Substitutions in a minibinder against a Campylobacter tetratricopeptide repeat protein

Target sequence: MVKFTLVGYLLGCANLGSLYEQGLGVKKDAQKAGEIWRKACEAKDGMSCFNLGTLYYNAMLGEKDVANAKNYLQKACAYGWNDGCEAAEAIEKAVKR

Starting binder sequence: NNPLPDIELMQRFAEKAEDPADAERMERLFQEFNELGMRIMEARRRYREEPSEELKELGKRLFRQAMEVLREMNELARRVLAQ

Structure prediction before any mutation:
Amino acid sequence: MVKFTLVGYLLGCANLGSLYEQGLGVKKDAQKAGEIWRKACEAKDGMSCFNLGTLYYNAMLGEKDVANAKNYLQKACAYGWNDGCEAAEAIEKAVKR
Amino acid sequence: NNPLPDIELMQRFAEKAEDPADAERMERLFQEFNELGMRIMEARRRYREEPSEELKELGKRLFRQAMEVLREMNELARRVLAQ
């Protein structure tokens, strides 16, 4: 049995999504960035969960989707990405007002 | 056509790979992919602060390099899983 971890691979995936989101050297494509980040978030990459949450909140995948944004930011928090904790809390406070 | 990350494929590779040489090669590819990812993050940060044609050209090179590594990772995984 060989020991093997996906952490470095998932970080690379998250950063590839940033190229698509930014359009840096490739045509800007928020949908493709979202696809990459969603799959990496499912594999528990907190940064990808955070990035996906911001796409939903900023209406970059269609209409603004606060419910999905909060859910993915909460996952980012749960997976150790502290900015997700703060962002999800901020959304929760804004929604309750 | 540009390949996308296939995380399920990589997970299956991690579960099934038996030959240490295949695992070592994939680890080197992961390291290269991660290093490219860090360069992408830095280029993105610089571009957001001050867009330039030089940063766009760097992004093109990083993207092409990432696509080559991604293709090689997918090909290795598929070959191993077909055994």

The target is a tetratricopeptide repeat protein from Campylobacter, possibly just one domain of it. The site runs from its N-terminal V2 and F4 along a largely hydrophobic helical face, including Y9, L16 and L19, to a loop carrying L24, G25 and V26, with I36 and K39 on a neighbouring helix. The 83-residue binder covers it with an N-terminal loop and three helices. All structures and binding effects here come from computation rather than measurement.

The first mutant, I7L+M67Q, is a poorer predicted binder than the starting design, which remains the current lead. In binder helix 1, leucine keeps the target's Y9 and L10 but trades K39 and A40 for A43. In helix 3, the polar glutamine only grazes target L16, where methionine packed. Either change could be responsible.

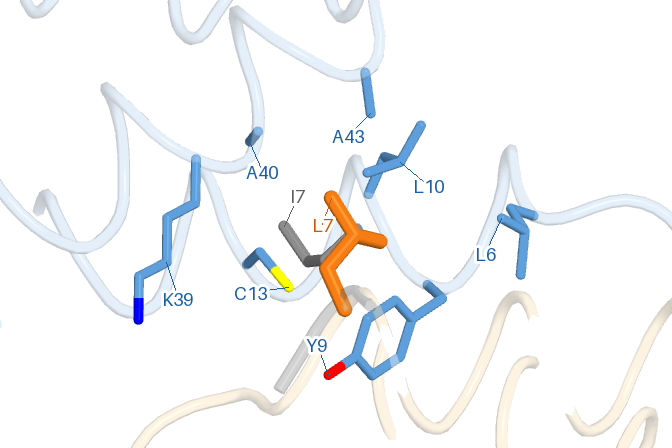
I7L beside target Y9, L10, K39, A40 and A43, with the old side chain gray, the new one orange and target residues blue. Each close-up shows one of several predicted models, with close polar atoms joined by dashes; the description keeps to bonds found in a majority of the models.

Q11M+G59I also ranks lower. Methionine in helix 1 loosens the contact with target L6. Isoleucine in helix 3 packs against target L24, which glycine hardly reached, but binder G37 loses its backbone hydrogen bond to target N15, and binder R44 its salt bridge to target E21.

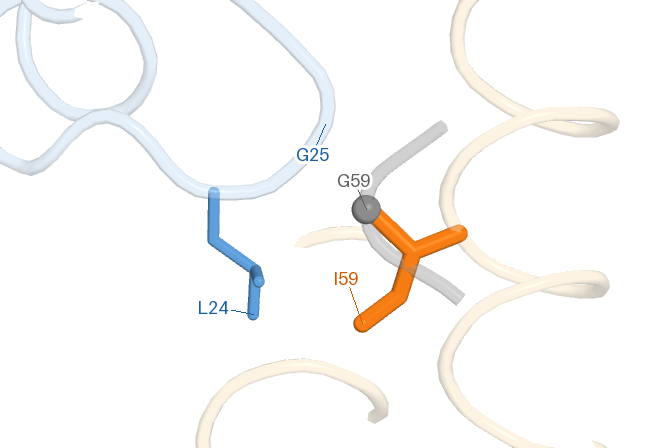
G59I with target L24 and G25.

M26Y+G59M is predicted to be deleterious. Tyrosine in helix 2 keeps the contact with target F4, and methionine reaches target L24, while binder Q11 and F30 lose target L6. Both attempts to fill position 59 add a contact without paying off, though neither is tested alone.

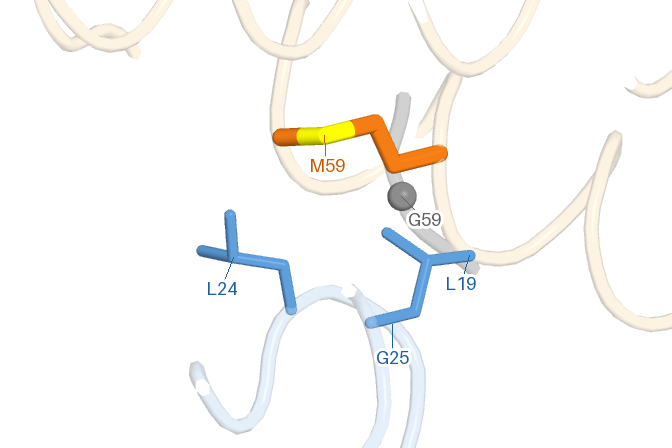
G59M with target L19, L24 and G25.

F13Y+F63V is far less likely to bind, by the model, and has no reliable docked structure. Binder F13, in helix 1, lay against target F4, and F63, in helix 3, spanned target L16, L19, Y20 and V26. Valine probably cannot fill that broad patch, although the added hydroxyl at 13 may contribute.

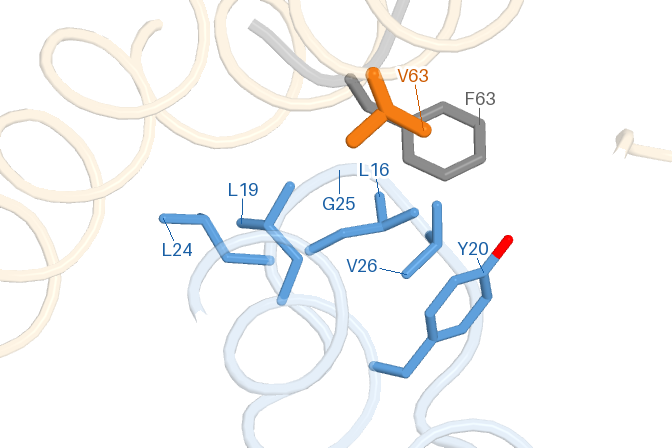
F63V with target L16, L19, Y20 and V26.

Q11M+F33L ranks lower than the current lead. This time methionine keeps target L6. In helix 2, leucine holds target Y9 and G12 but loses C13, perhaps because a flat ring covers the surface around a glycine better.

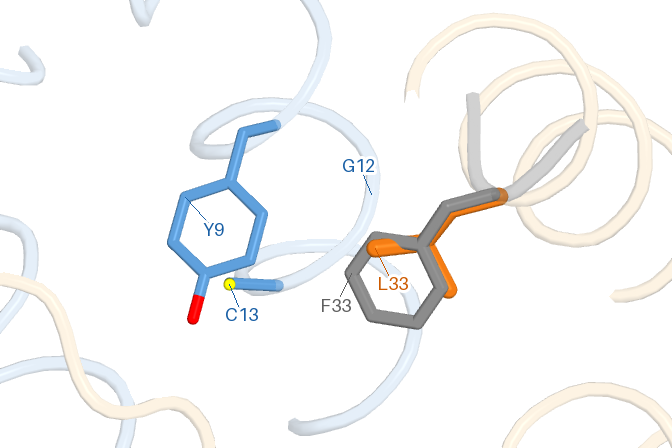
F33L with target Y9, G12 and C13.

P20A+G37A, both in helix 2, gives a poorer predicted binder. The faint contact of binder P20 with target V2 disappears, and A37 only brushes target N15, to which glycine made a backbone hydrogen bond. The helices may approach too closely here for a methyl group.

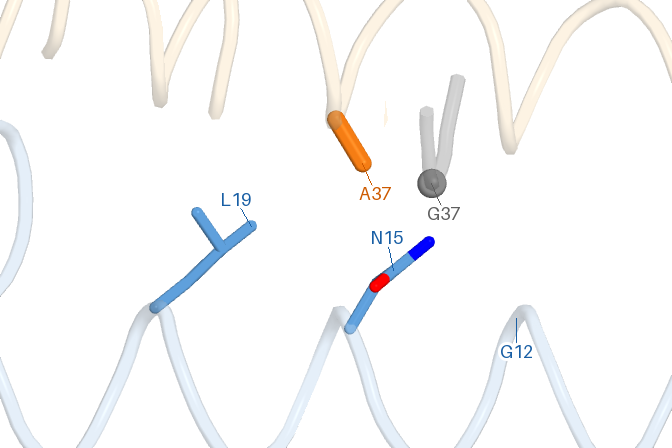
G37A with target G12, N15 and L19.

D6Y+F30D is predicted to be strongly deleterious, and the complex cannot be placed with confidence. Binder D6, in the N-terminal loop, made a backbone hydrogen bond to target Y9, while F30, in helix 2, packed among target F4, L6 and Y9. Burying a carboxylate among those side chains is likely to be costly.

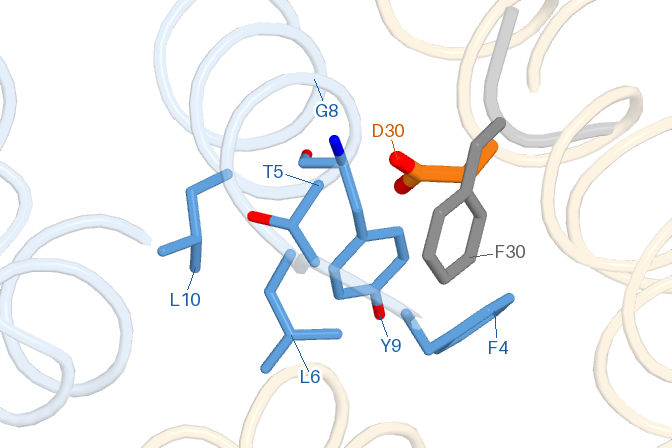
F30D, overlaid on the earlier design's pose, with target F4, L6, G8 and Y9.

A14T+F30I is a better predicted binder and becomes the current lead. Threonine in helix 1 keeps target F4 and adds L6. Isoleucine keeps target F4 and Y9 but exchanges L6 for G8. The two seem complementary, with threonine taking over a contact the ring gives up.

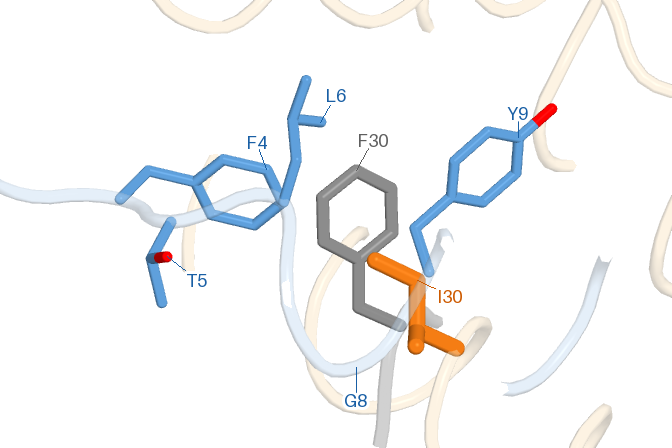
F30I with target F4, L6, G8 and Y9.

D6P+M26A ranks far lower. Neither new residue stays in contact with the target, so the loop's hydrogen bond to target Y9 and the packing of binder 26 on target F4 both go. Proline may reshape the loop, and alanine is probably too short to reach.

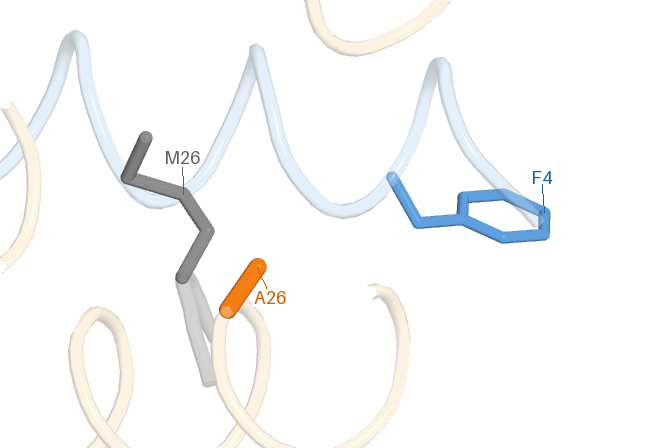
M26A with target F4.

With P5M+E18F, both in loops, the design is much less likely to bind, by the model. Methionine meets the same target residues as proline, C13, L16 and I36, and F18 loses a marginal contact with target V2. Binder L4, however, comes off target K32 and I36, suggesting that proline's rigidity helps position its neighbour.

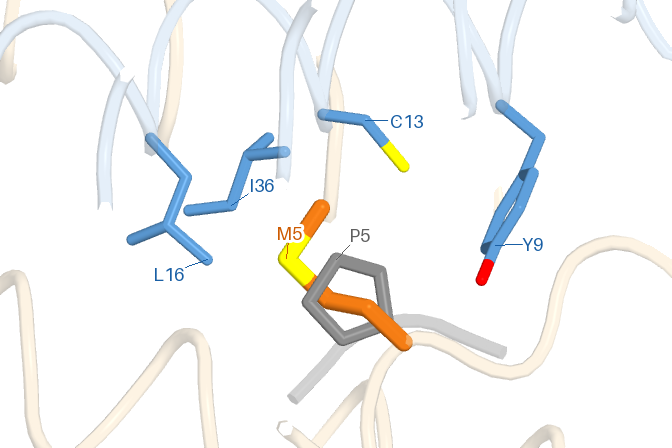
P5M with target Y9, C13, L16 and I36.

I7M+M10G is a much poorer predicted binder, with no trustworthy pose. In the current lead, I7 packs against target L10, C13, K39 and A40, and M10 against target Y9. Glycine removes the latter side chain and probably destabilizes helix 1, though its effect cannot be separated from that of I7M.

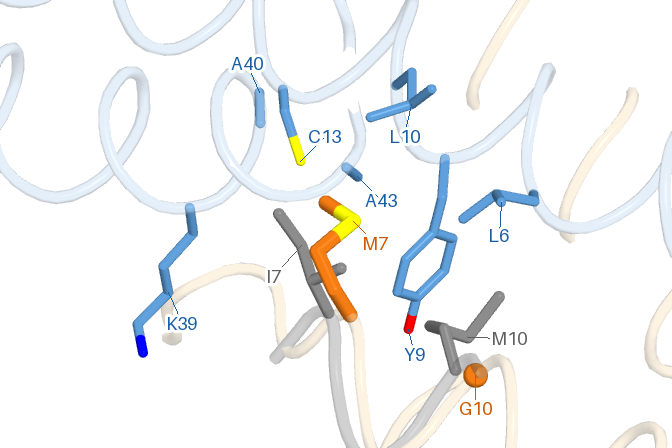
I7M and M10G with target Y9, L10, C13, K39 and A40.

A23R+I30Y is predicted to be deleterious. In helix 2, arginine skims target V2 and F4 just as alanine did. Tyrosine keeps target F4 and Y9 but loses G8, and binder T14 loses target L6, as though the ring disrupts their shared packing.

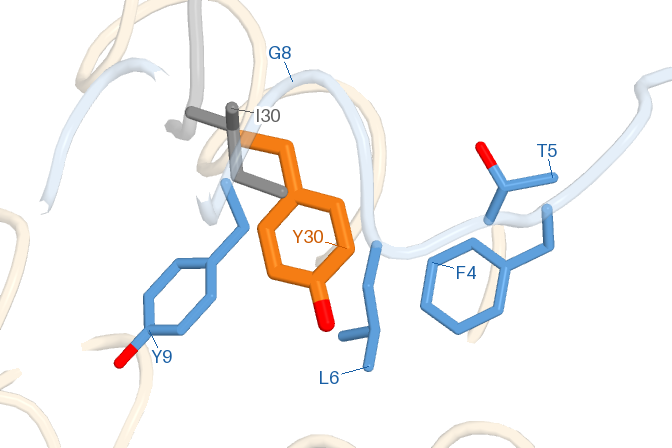
I30Y with target F4, L6, G8 and Y9.

I7T+R44H ranks higher and takes over as the current lead. Threonine retains only target K39, giving up L10, C13 and A40. Histidine, in helix 2, keeps target L24 but loses arginine's hydrogen bond and packing with Q22. The interface sheds contacts at both positions, so they do not explain the gain.

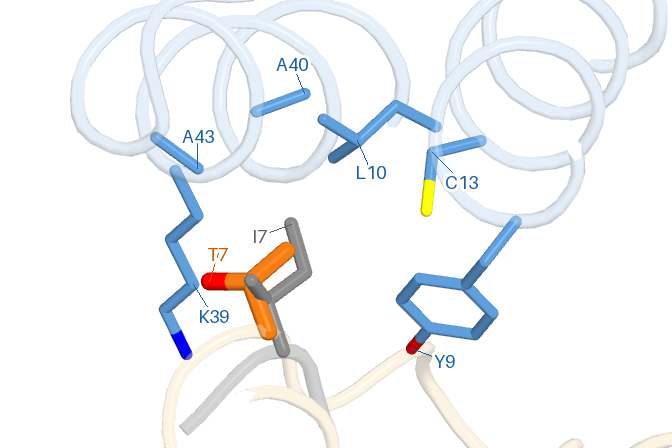
I7T with target L10, C13, K39 and A40.

I30F+I40V is a far poorer predicted binder. The restored phenylalanine touches target L6 instead of G8, and binder N34 loses a hydrogen bond to the G8 backbone. Valine, further along helix 2, keeps target L19 but loses L24. The ring may hold this helix away from the target.

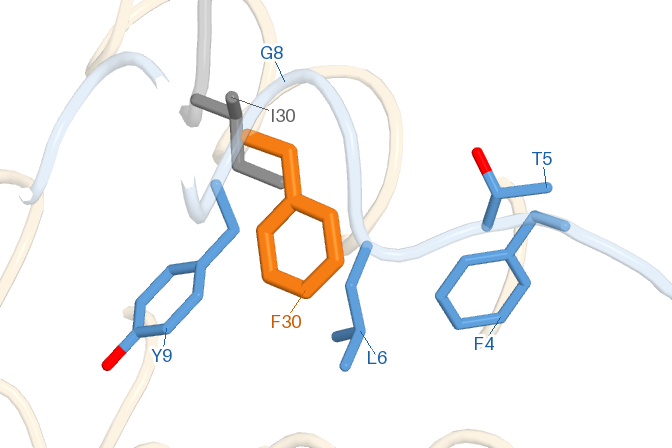
I30F with target F4, L6, G8 and Y9.

T7W+M41N ranks much lower. Tryptophan leaves target K39 for L6, Y9, L10 and A43, while asparagine in helix 2 keeps target N15 but loses the hydrophobic L19. Binder M10, Q11 and N34 lose their contacts with target F4, L6 and G8 respectively, so the indole may gain its packing at their expense.

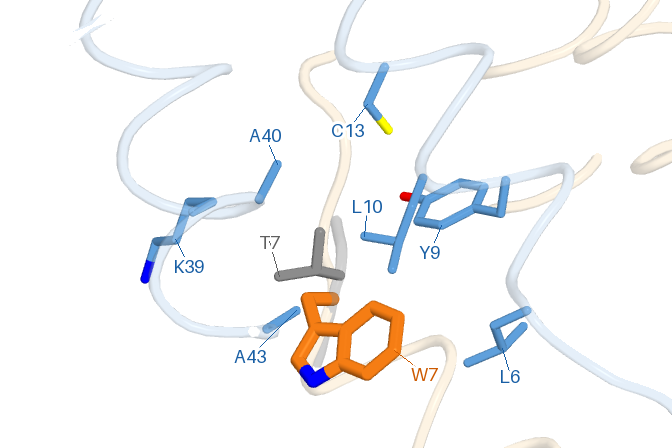
T7W with target L6, Y9, L10, K39 and A43.

N2Q+F33Y is predicted to be highly deleterious. Glutamine in the N-terminal loop preserves the hydrogen bond to target Y20. Tyrosine stays on target G12 but loses L16, and binder L4 loses target I36. The hydroxyl may be poorly accommodated on this nonpolar surface.

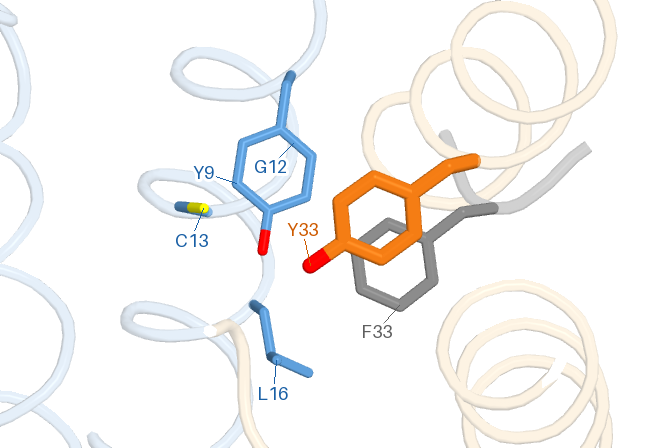
F33Y with target Y9, G12, C13 and L16.

I40V+M41F is more likely to bind, by the model, and is carried forward as the current lead. Valine now holds both target L19 and L24, and phenylalanine adds S18 and L24 to methionine's N15 and L19. Binder T7 gains a hydrogen bond to the target K39 backbone, and M67 packs on target L16. The broader ring is a plausible cause, and I40V has already appeared in a much poorer mutant, but neither substitution is isolated.

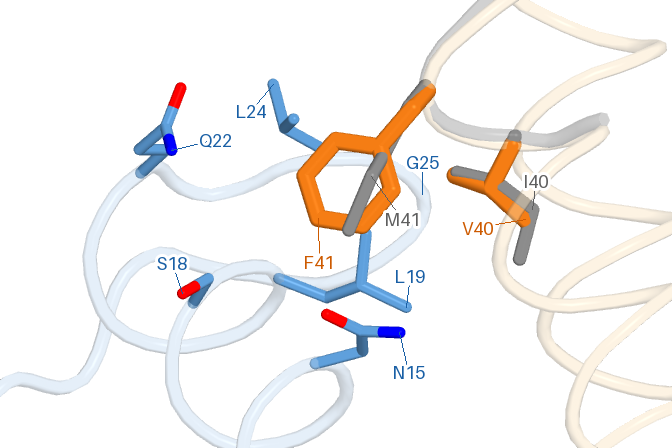
M41F and I40V with target N15, S18, L19 and L24.

I30L+L70F ranks lower. Leucine keeps target G8 and Y9 but loses F4. In helix 3, phenylalanine reaches target Y9, where L70 merely grazed L16. Binder N34 loses its hydrogen bonds to the target G8 and G12 backbone, hinting that isoleucine's branching seats helix 2 better.

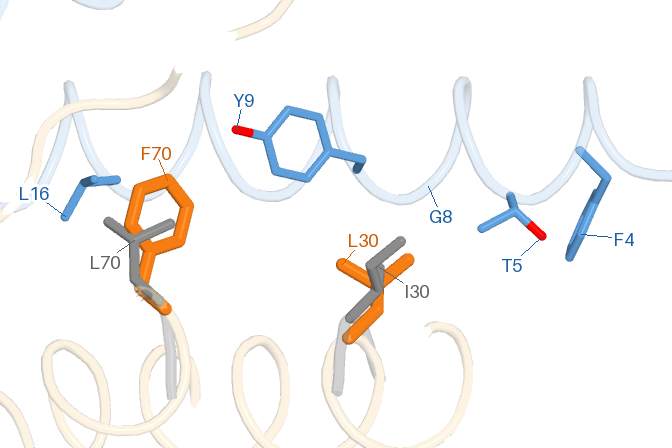
I30L and L70F with target F4, G8, Y9 and L16.

The best design is therefore I7T+A14T+F30I+I40V+M41F+R44H. It ranks far higher than the start, and its interface is predicted with confidence.

Final binder sequence: NNPLPDTELMQRFTEKAEDPADAERMERLIQEFNELGMRVFEAHRRYREEPSEELKELGKRLFRQAMEVLREMNELARRVLAQ

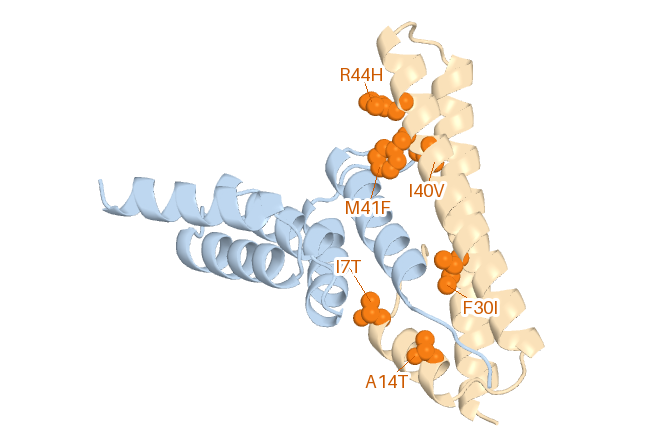
The final complex, with the target pale blue, the binder pale orange and the substituted side chains as orange spheres.

The predictions favor closely fitted hydrophobic packing, with the caveat that every substitution was tested in a pair. Around target F4, L6, G8 and Y9, they favor isoleucine at binder 30, threonine at 14 and the original M10, F13 and M26. Further along, they favor phenylalanine at 33 over target G12 and L16, and phenylalanines at 41 and 63 around target L19, with V40 and H44 against target L24. Polar anchoring comes from the small T7 at the target K39 backbone, N34 at the G8 and G12 backbone, and N2 at Y20, while the loop's L4, P5 and D6 are best retained.

By the same predictions, avoid charge or an aromatic ring at binder 30, large side chains at 7 and 59, anything beyond glycine at 37, and truncation at 10, 26 or 63. A new contact is little guide to predicted binding when neighbouring packing or backbone hydrogen bonds are lost with it.